Client: The target is ornithine racemase: MYMPVLEINLRKLEENARIEKALLASSGIEVMAVNKVFDGCVETAQAVFNGGIQVIAESRTYNLKKIRHIGCTTCLLRSPCLSEIEDVVRYADISLNSDATVLRALSQEAQKQGKTHQVLLMVDMGDLREGIWFSDYATILDTIKLIASLPGLDLYGLGTNFNCYGTVLPTVKNGDDFLALAARLEADSGIAIRRLSAGNCTSYHLLDKGIWPQGLNHLRIGGLHEFGIEYVEMKYLDEFHHSQKPVDKACSDMYILEAEIIELNSKPTVPVGELGVDAFLQSKTFVDNGVRKRALLAFGRQDVPSDNCVPCDDTIQILGQTSDHTLVDIEDCQQPLKVGDKVRFELDYTGLLMACQTKGIAMRFTR

The starting minibinder is: GNKEALEEFLKKLSKKKRRRFMRRVWFYRKQLDEKTIYRVLKNVLENYGVKDEEEIKKIVRGVEEYVEEQRRLRGLPR

Consultant: All structures and binding effects here are computed, not measured.

Client: In the first trial, do R23K and E64M make a better or a worse binder?

Consultant: A better one, by prediction, so this becomes the parent sequence. The binder's K23 keeps arginine's salt bridge to the target's E346 and adds a hydrogen bond to S252 (residues above 200 are always the target's). Position 64 has no steady contact, but neither edit is isolated.

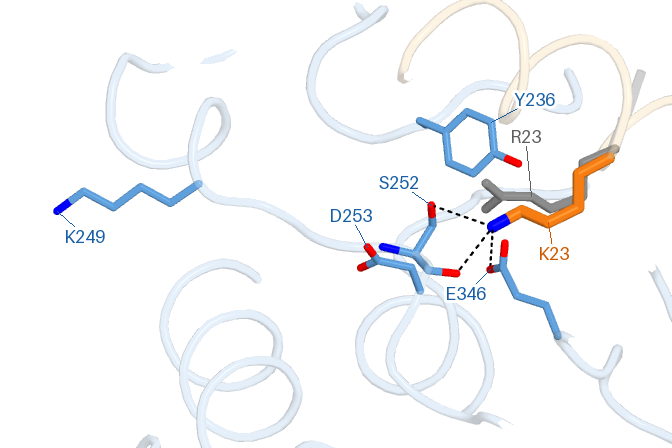
R23K near target S252 and E346, with the old side chain gray, the new orange and target residues blue. Here and below, any dashes link polar atoms that lie close in one sampled model; the text follows the consensus of the predictions, so the two can differ.

Client: K23R with N43Y: good idea or bad?

Consultant: Bad idea; predicted binding drops. R23 still pairs with E346 but loses the S252 hydrogen bonds, while Y43 rests against E233 instead of hydrogen bonding to it. Either loss could matter.

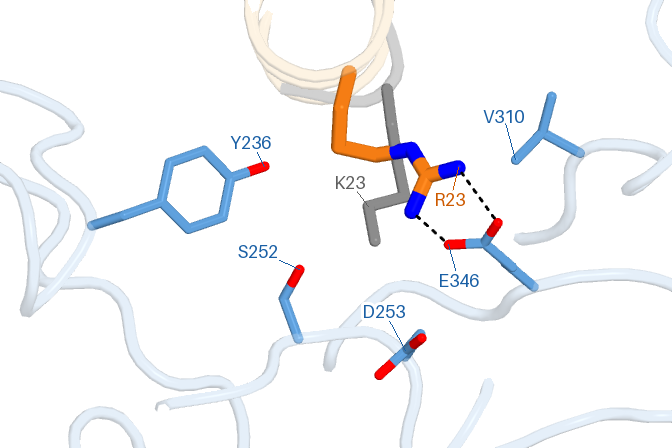
K23R near target S252, V310 and E346.

Client: Does the R19D, Y28R, R29N, V40T variant bind less well than the parent sequence?

Consultant: Yes, less well in the model. D19 gives up the E346 salt bridge and hydrogen bonds to the P311 and C312 backbone, and D314 probably repels it. R28 also leaves I229, and N29 loses the D307 salt bridge, so blame may be shared.

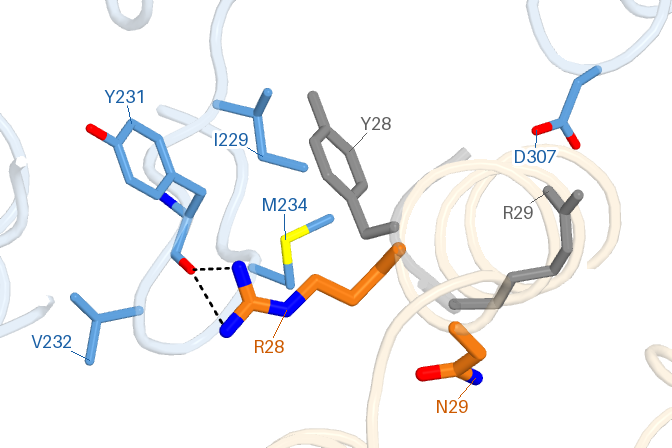
Y28R and R29N near target I229, M234 and D307.

Client: Is V40H with N47H an upgrade or a downgrade?

Consultant: Neither; a predicted sideways move, so the parent sequence stays. H40 still touches M234, and H47 lies against E239 instead of bonding to its backbone.

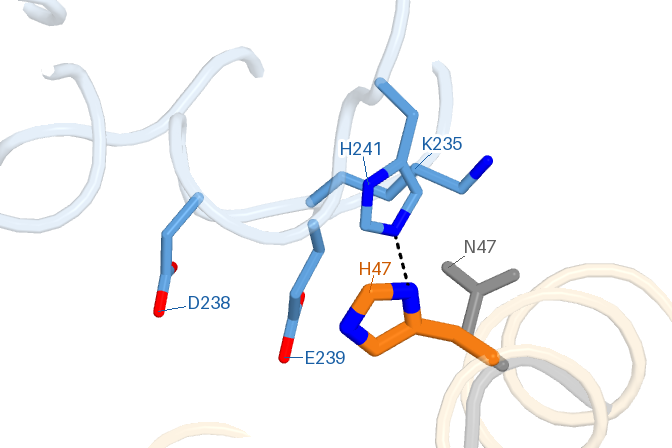
N47H near target D238 and E239.

Client: How do F27Y and K30Y affect recognition of the target?

Consultant: Predicted recognition suffers. F27 nestles among N308, C309, V310, L347 and D348, whereas Y27 moves to M234, perhaps because its hydroxyl suits that pocket poorly. Y30 also replaces a D307 salt bridge with a hydrogen bond.

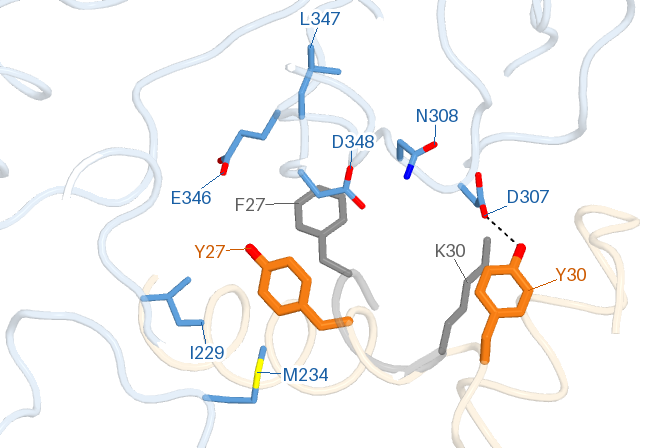
F27Y and K30Y near target M234, D307 and L347.

Client: Would K23Q, N43Y and N47H make this binder better or worse?

Consultant: Worse, as modelled. Neutral Q23 hydrogen bonds to E346 but loses the salt bridge and both S252 bonds. E233 also loses its polar links to binder positions 39 and 43, which may contribute.

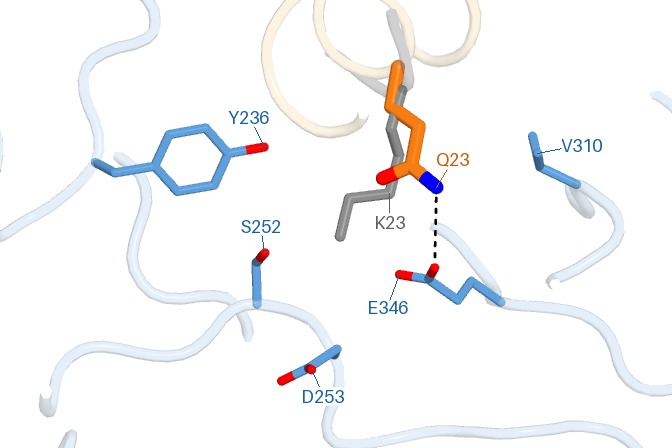
K23Q near target S252 and E346.

Client: Are R20K, F27I, L32M and L76I a good idea for binding?

Consultant: No, computed affinity falls. K20 lacks arginine's salt bridges to D238 and E239, and M32 leaves M234. I27 moves from the V310 pocket toward I229, Y231 and M234, suggesting that a branched side chain replaces the flat ring poorly.

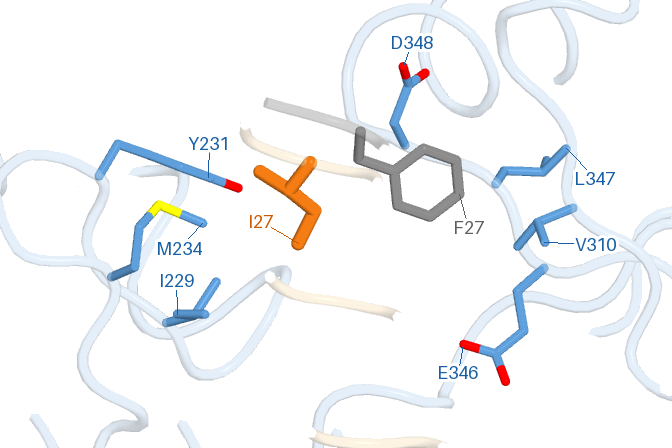
F27I near target I229, M234 and V310.

Client: Does the W26F, V40Y, R74L variant bind less well?

Consultant: Yes, it is expected to. W26 hydrogen bonds to the backbone of D307, and R74 to that of S306 and C309. Their replacements still touch the target but have no side-chain donors, a plausible cause.

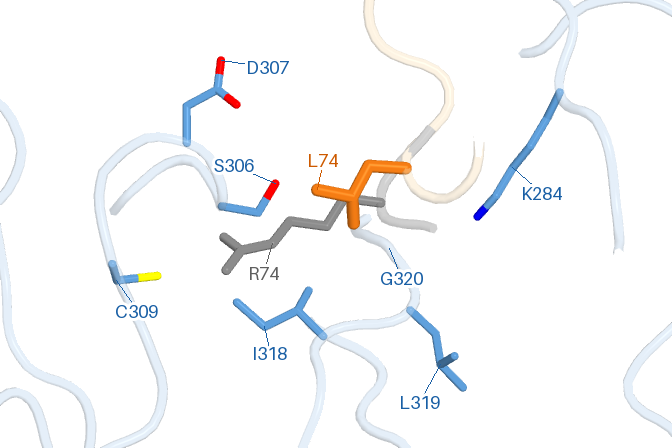
R74L near target S306, C309 and I318.

Client: Upgrade or downgrade for N43R with R72M?

Consultant: Neither, by prediction. R43 gains a salt bridge to E233 but sits near the positive K235, which may cancel the benefit. Position 72 only grazes T285 either way.

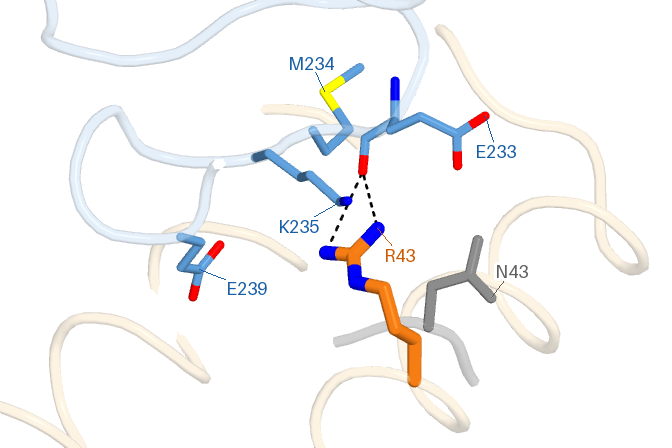
N43R near target E233 and K235.

Client: What do V40K and N43R do to recognition?

Consultant: It looks essentially the same in the model, so neither edit is kept. K40 retains M234 and bonds to the V232 backbone, while R43 pairs with E233. The contacts don't explain why this brings no gain.

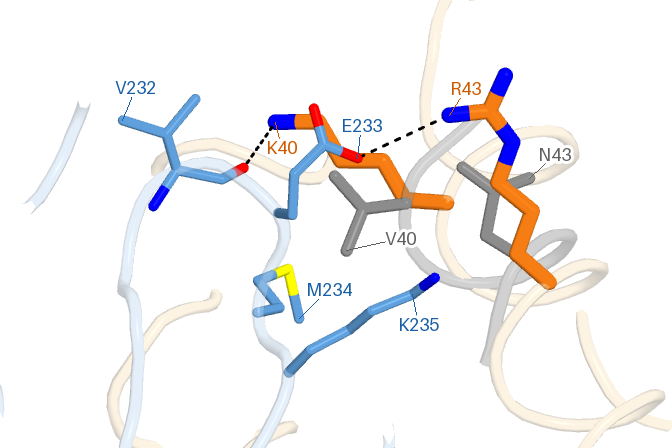
V40K and N43R near target V232, E233 and M234.

Client: Do R19E, Y48N and L76F give a better or a worse binder?

Consultant: A worse one, computationally, and its pose shifts. E19 loses all of arginine's steady contacts, consistent with an acid being unwelcome near E346. N48 also drops the E239 hydrogen bond, and position 76 moves from D307 to G320.

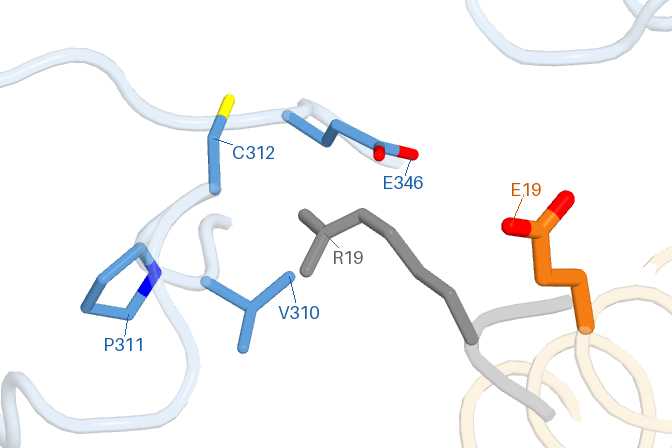
R19E near target P311, C312 and E346.

Client: K23R, R29F and N43Y: good idea or bad?

Consultant: Good idea; predicted affinity rises, making this the new parent sequence. Position 29 trades its D307 salt bridge for contact with M234. The other two edits fared worse without R29F, so it makes the difference here, probably by laying a ring against the nonpolar methionine.

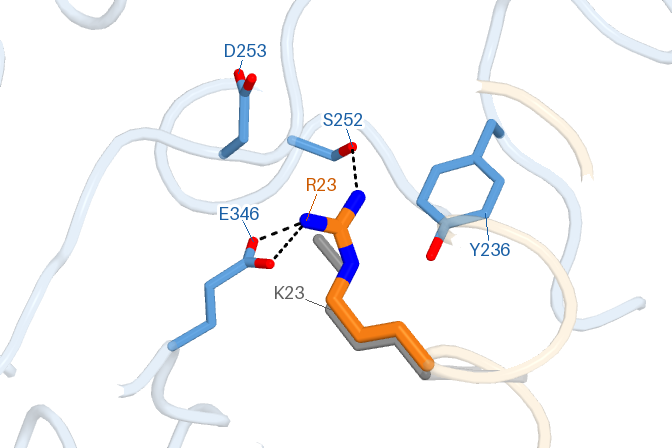
K23R near target Y236, S252 and E346.

Client: Does the V44R, N47L, R74F, G75I variant bind less well than that?

Consultant: Yes, far less well, by prediction. L47 loses the hydrogen bond to the E239 backbone, F74 loses those to S306 and C309, and W26 loses its own to D307. Together these seem to outweigh R44's new bonds, including a salt bridge to E239.

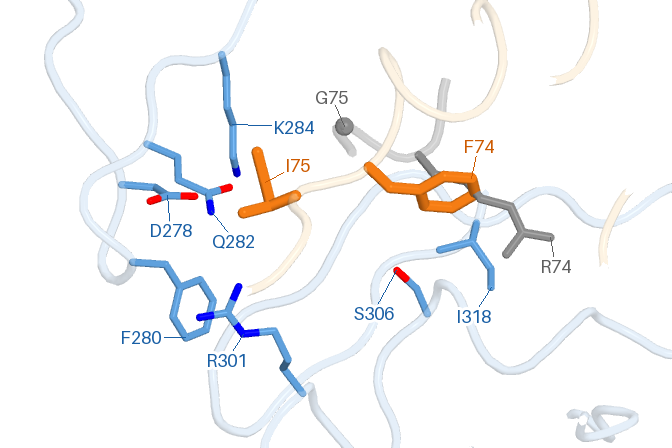
R74F and G75I near target Q282, S306 and I318.

Client: Is the Q31N, K35E, V40I, V67I variant an upgrade or a downgrade?

Consultant: A predicted upgrade, and all four edits enter the parent sequence. Only position 40 steadily touches the target, at E233 and M234 as before. Isoleucine may fill that space better, but the contacts don't account for the gain.

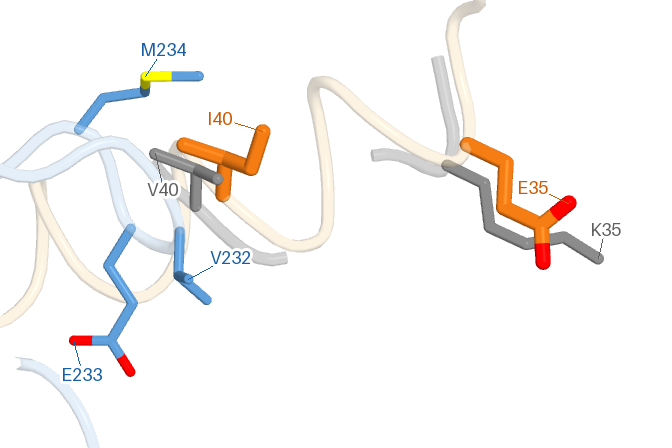
V40I and K35E, shown with target V232, E233 and M234.

Client: How does recognition respond to R19L, R20K, R23M and F29I?

Consultant: Modelled recognition holds steady, and the parent sequence stays. L19 and M23 lose their salt bridges but still lie against E346, K20 keeps D238, and I29 leaves M234. New salt bridges from R18 to D314 and K30 to D307 may compensate.

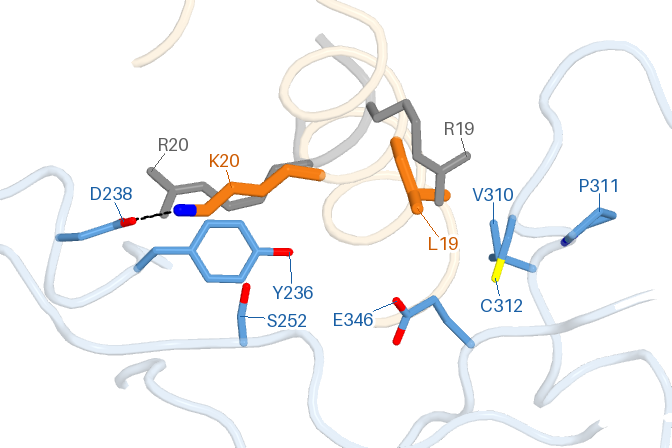
R19L and R20K near target D238, C312 and E346.

Client: Is the binder better or worse with R19H, N47L and L73P?

Consultant: Far worse, as predicted. H19 keeps only a hydrogen bond to E346, and L47 cannot bond to the E239 backbone. P73 loses contact with Q317, and proline may also distort the binder's fourth helix.

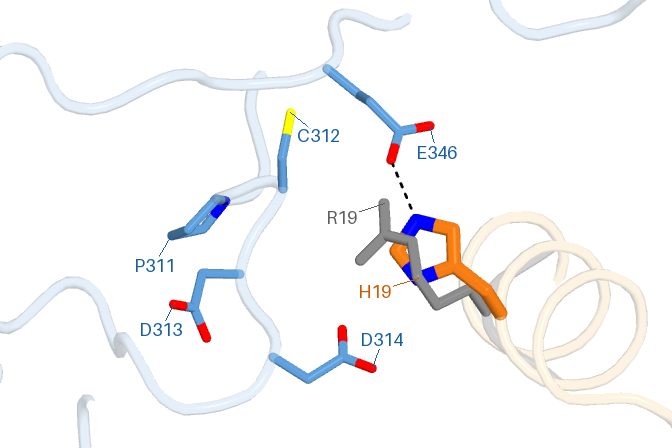
R19H near target C312, D314 and E346.

Client: Which design is best overall?

Consultant: The one with R29F, Q31N, K35E, V40I, N43Y, E64M and V67I, and arginine restored at 23. It is predicted to bind far better than the start, with a confidently modelled interface: GNKEALEEFLKKLSKKKRRRFMRRVWFYFKNLDEETIYRILKYVLENYGVKDEEEIKKIVRGVMEYIEEQRRLRGLPR

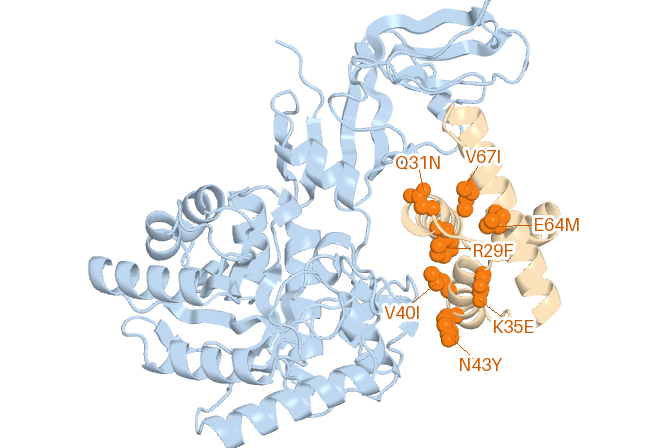
The final complex, with the target pale blue, the binder pale orange and side chains that differ from the start as orange spheres.

Client: So what does this target want from a binder?

Consultant: The predictions favor a second helix that combines positive and aromatic side chains. R19 and R23 meet E346, with R19 also reaching D314, while R20 and R24 face the D238 and E239 patch. Just past the helix, K30 pairs with D307 or D348. Lysine also serves at 23, and leucine at 19 with methionine at 23 is tolerated in one combination, so those charges aren't indispensable.

Among the rings, they favor W26 bonding to the D307 backbone, F27 between V310 and L347, and Y28 and F29 against M234, with F29 the best isolated gain. Position 40 also touches M234 and accepts several side chains. Elsewhere, they favor donors that reach the target's backbone, as N47 and R74 do.

They disfavor acids at 19, replacing W26 or F27, and nonpolar residues at 47 or 74; N47L appears in both of the largest drops. These edits all come bundled with others, so each warning is an inference.